User: The target is the protein kinase domain of the probable bifunctional tRNA threonylcarbamoyladenosine biosynthesis protein from Methanococcus maripaludis.

Target sequence: IIPEHLIGKGAEADISKGRYLEFESITKERVKKGYRTSELDELIRMRRTVKEARFLAAIKELGIYAPSIFDIDKENKKIAMSYIHGKIAKEKIEEGSIDFCEDLGKIIGKMHVGGIVHNDLTTSNFIVSDNTFVIDFGLGKYSDLVEDKAIDLIVLKKSIMSIHYDKFDRVWNKIVEGYKTYNLAESVLECMKEVEKRARYL

Starting minibinder: MPFILDSNSGKGFKVSNEEEVRLVPQPGVKPEDSLEYKLLKKLKEEFPDHKEEIDEIITDLLKFPNQ

Structure prediction before any mutation:
């Protein structure tokens, strides 16, 4: 792994662009959290590192675009993956592009049909190019539960309400339109309403 | 099972019962045209001590169905 420069420092990880052999790459390094004991922190960071790589591969088997894994360094909590040329969905929405959001709904639906929930959906976790790629699976899991899928969508909905408040209705309606491509959509969307009601009274 | 070389140790990272990280081509890409194939060929050139392990992964990758 040959990182050329730091792209950003996140709450969970540092992201660097560089090269892996001759290939453009992104290196993601999960950083220590001071509020955890050293033993707990090491375990959590290692598990999330391996989990992210595992789920990036798993969603590609479902026919969803994701970065290619180049290397996993468990001891240093690093993943090297292919660099994806494109804009994150957040930026495209800020620029006024909305119609592509239907594809986001289709991708999430395909993932949920395959029994995978992301658990951290935001418009920053989709990279839009000729095809749309999904990233940041550190909190992902397998689940057949309708409620887990509903929560996955609620997380995204709340993120859009916060980040894209002026375009919320248009963006969310397009995502729901794409999600409805799948038979499970009716039960998951109905469950969202039930979950949101409970959270309101708690 | 595909593996990814652990650059810090110089050992290949092999997907096993516990770690199961597969090299999977992008949707609609033939395995032999994939970035994964190009990566494995280059790793074989760079790490000749691991060529047998890498060849096993290449063989597994090439079995992946075209979509």
């Amino acid at each position: 792994i040959i990182p050329e420069h730091l792209i950003g420092k996140g709450a969970e990880a540092d992201i660097s662009k560089g090269r892996y052999l001759e290939f453009e790459s992104i290196t993601k390094e999960r950083v220590k959290k001071g509020y955890r004991t050293s033993e707990l922190d090491e375990l959590i960071r290692m598990r999330r590192t391996v989990k992210e790589a595992r789920f990036l591969a798993a969603i590609k088997e479902l026919g969803i675009y994701a970065p290619s894994i180049f290397d996993i360094d468990k001891e240093n909590k690093k993943i090297a993956m292919s660099y994806i040329h494109g804009k994150i969905a957040k930026e495209k929405i800020e620029e006024g592009s909305i119609d592509f959001c239907e594809d986001l709904g289709k991708i999430i639906g395909k993932m949920h049909v395959g029994g995978i929930v992301h658990n951290d959906l935001t418009t920053s976790n989709f990279i839009v190019s000729d095809n749309t790629f999904v990233i940041d699976f550190g909190l992902g899991k397998y689940s057949d539960l309708v409620e887990d899928k509903a929560i996955d969508l609620i997380v995204l909905k709340k993120s859009i309400m916060s980040i894209h408040y002026d375009k919320f209705d248009r963006v969310w309606n397009k995502i729901v339109e794409g999600y409805k491509t799948y038979n499970l959509a009716e039960s998951v969307l109905e469950c969202m309403k039930e979950v949101e009601k409970r959270a309101r009274y708690l | 099972m595909p593996f990814i070389l652990d650059s810090n140790s110089g050992k290949g990272f092999k997907v096993s019962n516990e770690e199961e990280v597969r090299l999977v081509p992008q949707p609609g890409v033939k395995p032999e045209d994939s970035l994964e194939y190009k990566l494995l060929k280059k790793l074989k050139e760079e790490f000749p001590d691991h060529k047998e392990e890498i060849d096993e992964i290449i063989t597994d990758l090439l079995k992946f169905p075209n979509q």

All structures and binding effects here are model predictions, so experiments might show something different.

Classify the binder's asparagine 17 to aspartate variant as affinity-enhancing, affinity-reducing or neutral.

Model: Neutral, as predicted against the starting design, which stays the reference. Neither side chain at this site in the second helix holds a contact with the target, so the new charge appears to have no partner.

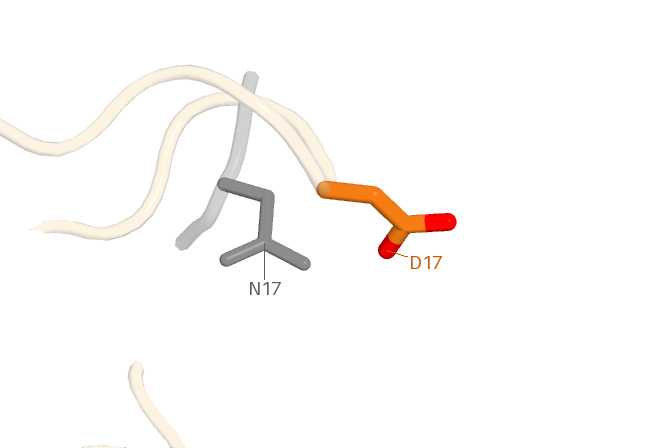
Asparagine 17 to aspartate, with the old binder overlaid on the new pose; close-ups show old side chains in gray, new ones in orange and target residues in blue, though none is near enough here. Here and below, any dashes link polar atoms that lie close in one sampled model; some don't hold up in repeat predictions, and the text doesn't count them.

User: Should I prioritize glutamine 26 to asparagine when choosing which binders to make?

Model: No particular reason; predicted binding is unchanged. The shorter amide in this loop still lies against the target's Lys60 and Tyr65 and hydrogen-bonds to its Ala66 backbone, so either length seems to fit.

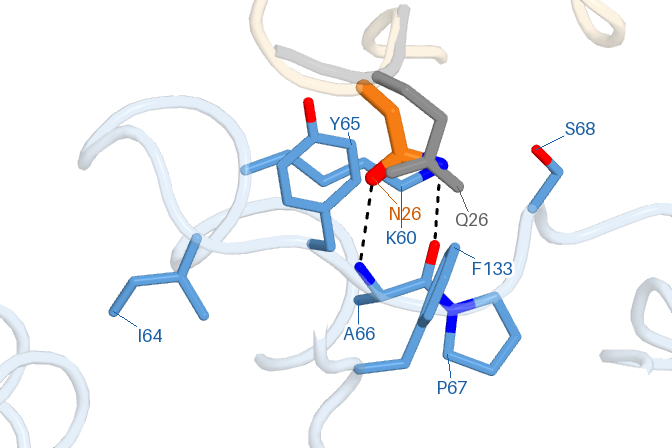
Glutamine 26 to asparagine, with target Lys60, Tyr65 and Ala66.

User: How does phenylalanine 64 to valine alter the way the binder recognises the target?

Model: Modelled recognition is unchanged. The ring, in a loop near the binder's end, rests on target Glu61. Valine gives up that contact, which suggests it contributes little.

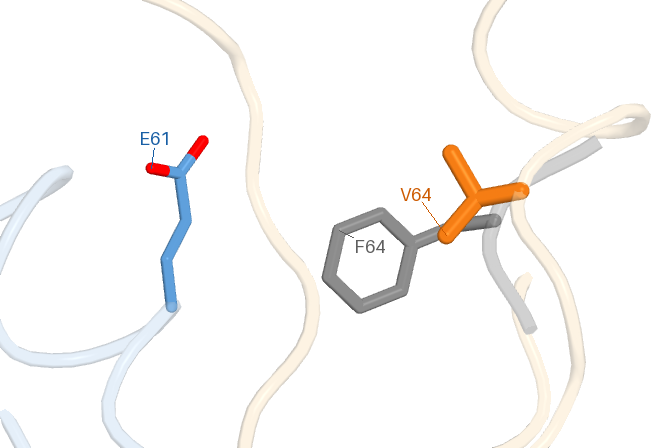
Phenylalanine 64 to valine, with target Glu61.

User: Classify the variant combining aspartate 6 to arginine, glutamate 18 to isoleucine, glutamate 20 to serine and glutamine 26 to leucine.

Model: Neutral in the predictions, so the reference stands. In the first helix, Arg6 removes a like-charge pairing with target Asp73, adds a backbone hydrogen bond with Asp71 and forms a salt bridge with Glu75, but sits near the positive Lys74. Binder Leu26 packs against target Tyr65 and Phe133 while losing the hydrogen bond to Ala66. Positions 18 and 20 hardly reach the target before or after. Gains and losses may cancel.

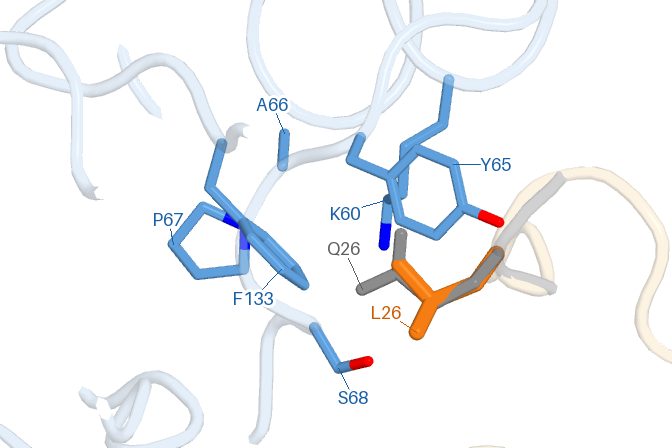
Glutamine 26 to leucine, with target Tyr65, Ala66 and Phe133.

User: Should I prioritize leucine 5 to histidine, phenylalanine 13 to tyrosine, proline 27 to leucine and leucine 35 to histidine together?

Model: No; predicted binding falls sharply, and the binder cannot be placed reliably. In the reference, its Pro27 fits against target Gly63, Ile64 and Tyr65, and its Leu35 against Phe23 and Phe70, while positions 5 and 13 make little contact. Loosening the loop or putting polar histidine on the aromatic patch could be responsible, but neither is tested alone.

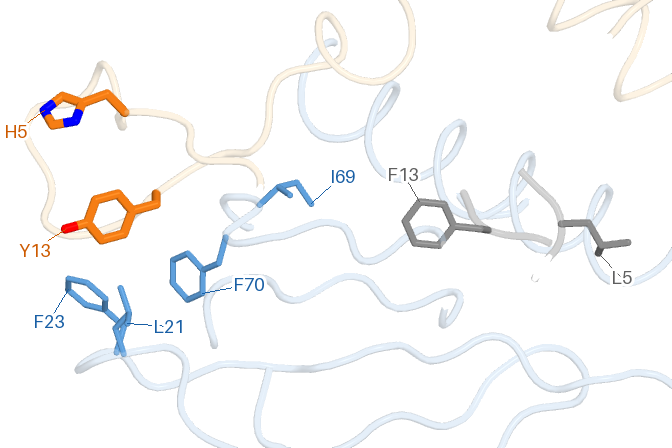
Phenylalanine 13 to tyrosine and leucine 5 to histidine, old binder overlaid on the new pose, with target Leu21, Phe23, Ile69 and Phe70.

User: How is recognition altered by combining asparagine 8 to isoleucine, valine 24 to phenylalanine, proline 27 to valine and leucine 43 to valine?

Model: It is predicted to worsen greatly. Binder position 8 loses its hydrogen bond and packing with target Asp73. Positions 24 and 27 keep their backbone hydrogen bonds but stop packing against target Lys60 and Ile64, respectively, and the shorter Val43 only grazes target Tyr20 and Leu21. These losses may add up, despite new contacts from binder Phe3.

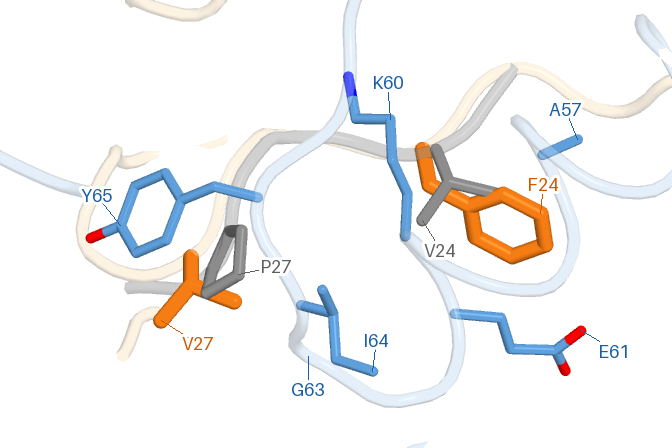
Proline 27 to valine and valine 24 to phenylalanine, with target Ala57, Lys60, Ile64 and Tyr65.

User: Classify the variant with isoleucine 4 to leucine, valine 24 to asparagine, leucine 35 to arginine and lysine 42 to glutamate.

Model: Strongly affinity-reducing, by prediction, with no dependable bound structure. Binder Val24, which lay against target Ala57, Lys60 and Glu61, turns polar, and position 35 puts a charge where leucine met the aromatic patch. Reversing binder Lys42 removes the salt-bridge partner of target Glu22. Any of these could hurt; position 4 had only marginal contact.

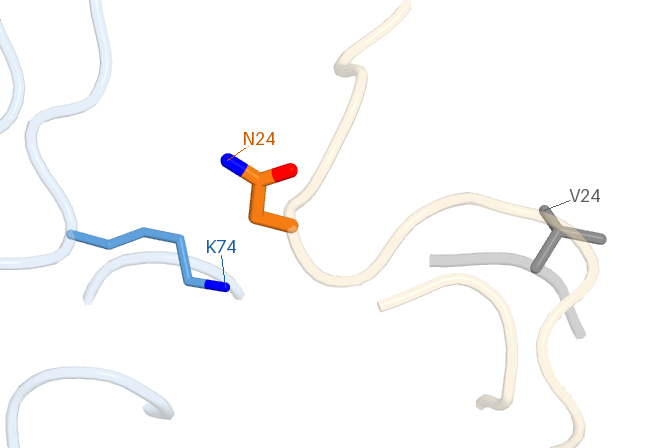
Valine 24 to asparagine, old binder overlaid on the new pose, with target Lys74.

User: Should I prioritize leucine 39 to alanine?

Model: Yes; predicted binding rises, and this variant becomes the reference. In the third helix, alanine keeps leucine's contacts with target Phe23 and Phe70 but leaves Tyr20. Binder Pro2 now meets that tyrosine, and binder Phe3 engages target Asp71 as Ser7 lets go. The smaller side chain may give the binder room to settle differently.

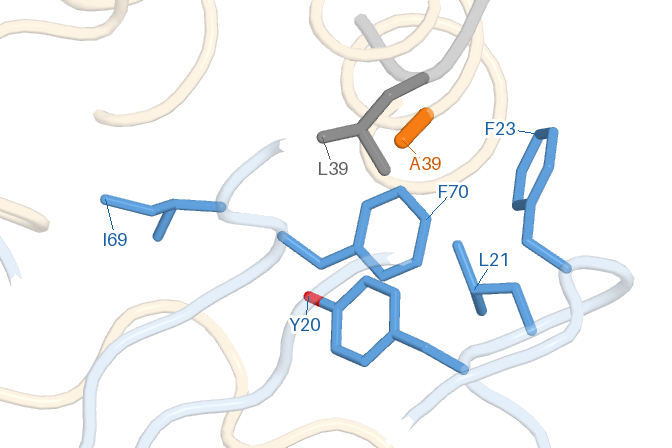
Leucine 39 to alanine, with target Tyr20, Phe23 and Phe70.

User: On this reference, how does glutamine 26 to asparagine alter recognition?

Model: Computed recognition is unchanged, so the substitution is not kept. Asparagine retains the contacts with target Tyr65 and Ala66 and recovers packing against Lys60, while binder Leu35 slips off target Phe70.

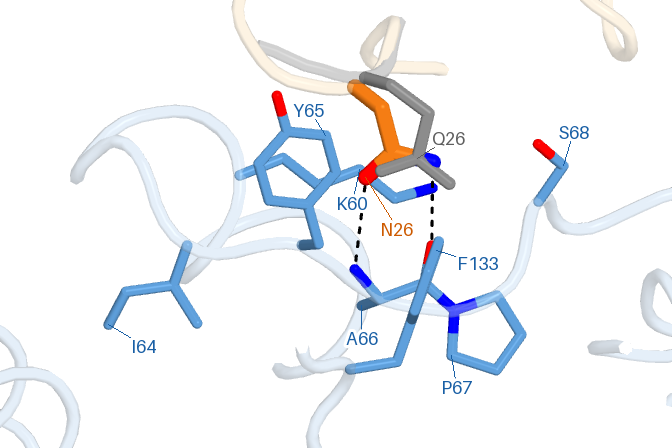
Glutamine 26 to asparagine, with target Lys60, Tyr65 and Ala66.

User: Classify asparagine 17 to aspartate on the same reference.

Model: Predicted to be neutral again. Position 17 makes no lasting contact as either amide or acid.

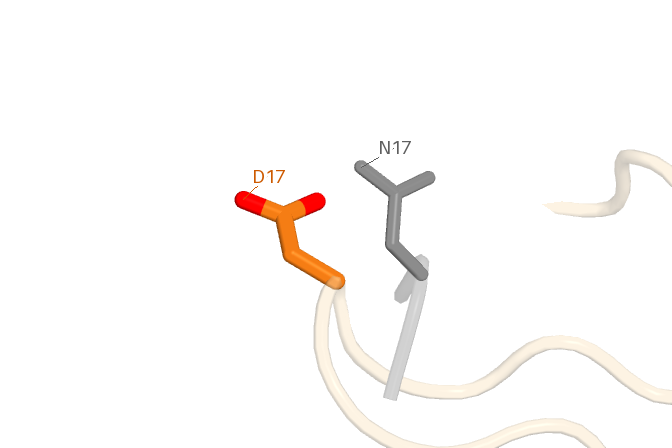
Asparagine 17 to aspartate, with no target residue near enough to draw.

User: Is leucine 43 to methionine worth prioritizing?

Model: Not particularly; expected binding stays level. From the third helix, the longer methionine reaches target Tyr20 as well as Leu21, but binder Phe13 and Leu23 lose touch with target Ile69. Leucine stays.

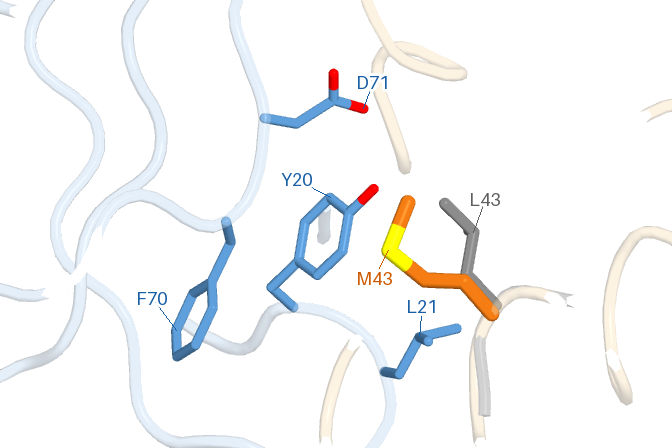
Leucine 43 to methionine, with target Tyr20 and Leu21.

User: How do serine 7 to threonine, glycine 10 to proline, asparagine 17 to aspartate and glutamine 26 to asparagine together alter recognition?

Model: Predicted recognition improves slightly, and all four enter the reference. Only Asn26 holds target contacts, adding Lys60, and its neighbour Pro27 regains a backbone hydrogen bond to target Tyr65. The substitutions at 17 and 26 were each neutral alone. Pro10 might stiffen its loop, but the contacts do not single out a cause.

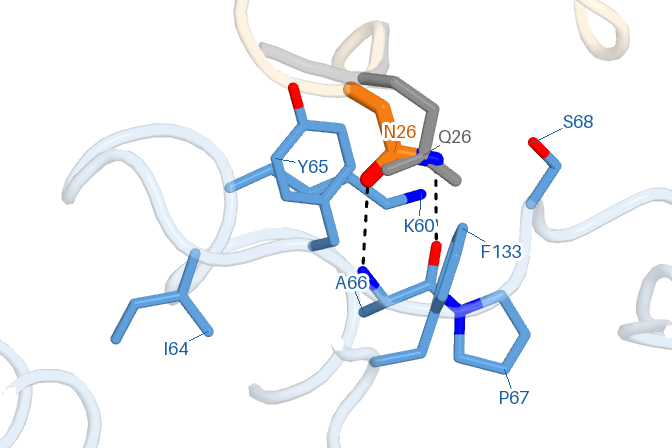
Glutamine 26 to asparagine, with target Lys60, Tyr65 and Ala66.

User: Classify the glutamate 18 to tryptophan variant.

Model: Affinity-enhancing in the predictions, making it the new reference. Glutamate had no stable contact from the second helix, whereas tryptophan lies against target Asp71. The binder also shifts: its Asn8 now packs against target Gly18 and Arg19 and hydrogen-bonds to Ser25, while its Pro2 and Phe3 lose contacts. The benefit may come from both the broad ring and the repositioning.

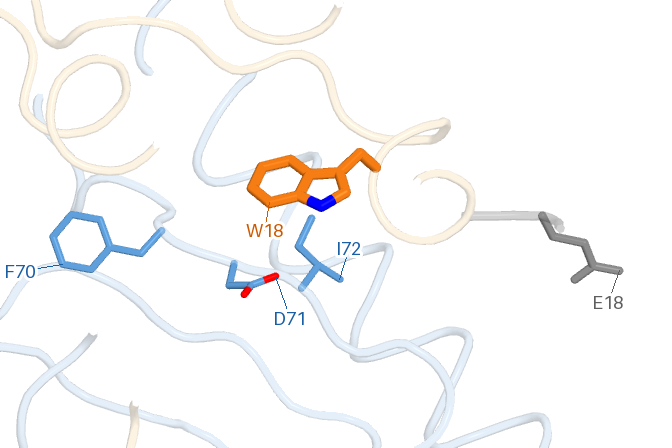
Glutamate 18 to tryptophan, old binder overlaid on the new pose, with target Phe70, Asp71 and Ile72.

User: Should I prioritize proline 27 to tyrosine?

Model: No, deprioritize it; predicted binding falls. Tyrosine keeps the contact with target Gly63 and the backbone hydrogen bond to Tyr65, but no longer packs against Ile64 or Tyr65. The binder moves, and its Asn8 loses the contacts just gained. Proline's compact, rigid ring probably suits this surface better.

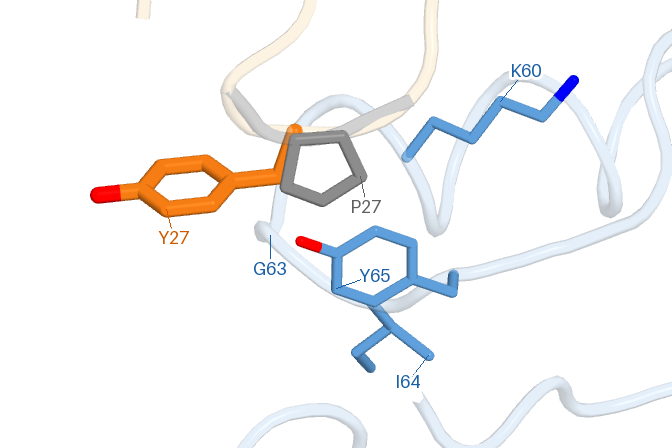
Proline 27 to tyrosine, with target Gly63, Ile64 and Tyr65.

User: What happens to recognition with leucine 5 to glutamine, glutamate 20 to aspartate, proline 25 to aspartate and proline 27 to glutamine?

Model: It worsens greatly in the model, leaving the binder's placement uncertain. Binder Glu20 had packed against target Val50 and formed a salt bridge with Lys74, which a shorter acid might not reach. Positions 5 and 25 only brushed the target, but removing two prolines may loosen the loop that meets target Gly63 to Tyr65. The individual effects cannot be separated.

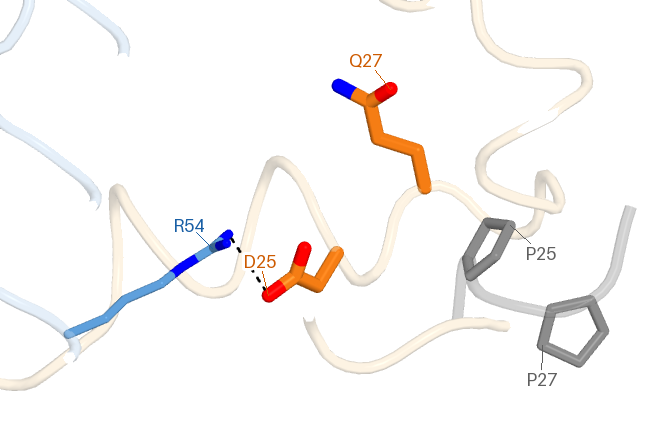
Proline 27 to glutamine and proline 25 to aspartate, old binder overlaid on the new pose, with target Arg54.

User: Classify the leucine 5 to isoleucine variant.

Model: Neutral, as computed, so the reference stands. This first-helix position trades a glancing contact with target Arg19 for one with Ile2, and seems peripheral either way.

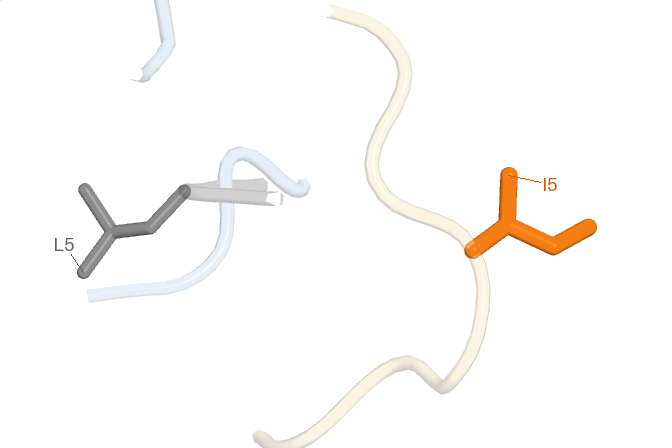
Leucine 5 to isoleucine, old binder overlaid on the new pose, with no target residue near enough to draw.

User: Which design is best overall?

Model: The current reference, which has a confidently modelled interface and is predicted to bind far better than the start. It carries serine 7 to threonine, glycine 10 to proline, asparagine 17 to aspartate, glutamate 18 to tryptophan, glutamine 26 to asparagine and leucine 39 to alanine.

Its sequence: MPFILDTNSPKGFKVSDWEEVRLVPNPGVKPEDSLEYKALKKLKEEFPDHKEEIDEIITDLLKFPNQ

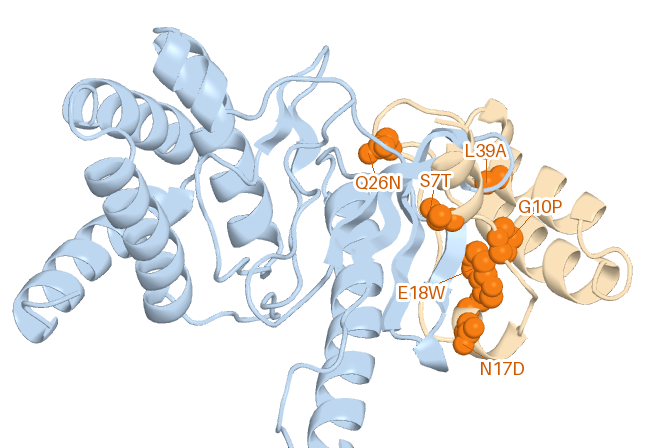
The final complex, with the target pale blue, the binder pale orange and side chains that differ from the start as orange spheres.

User: What does this target want from a binder?

Model: The predictions favor a close-fitting loop across target Ala57 to Ala66, with the binder supplying compact Val24, an amide of either length at 26, and Pro27. They also favor a nonpolar helix face against target Leu21, Phe23 and Phe70: Leu35, a small alanine at 39, and leucine or methionine at 43. Beside it, binder Glu36 and Lys42 form salt bridges with target Lys60 and Glu22, respectively.

Tryptophan is favored at 18, against target Asp71. In that pose, binder Asn8 hydrogen-bonds to target Ser25 and Thr27, binder Pro10 meets target Tyr20 and Leu21, and binder Asp17 and Glu20 engage target Lys74.

Single substitutions support Trp18, Pro27 and Ala39 most directly, while binder position 64 tolerates a smaller side chain. The predictions argue against replacing Pro27, since every variant doing so fares worse. They also caution against polar residues at 24 or 35 and charge reversal at 42, though that evidence comes only from combined substitutions.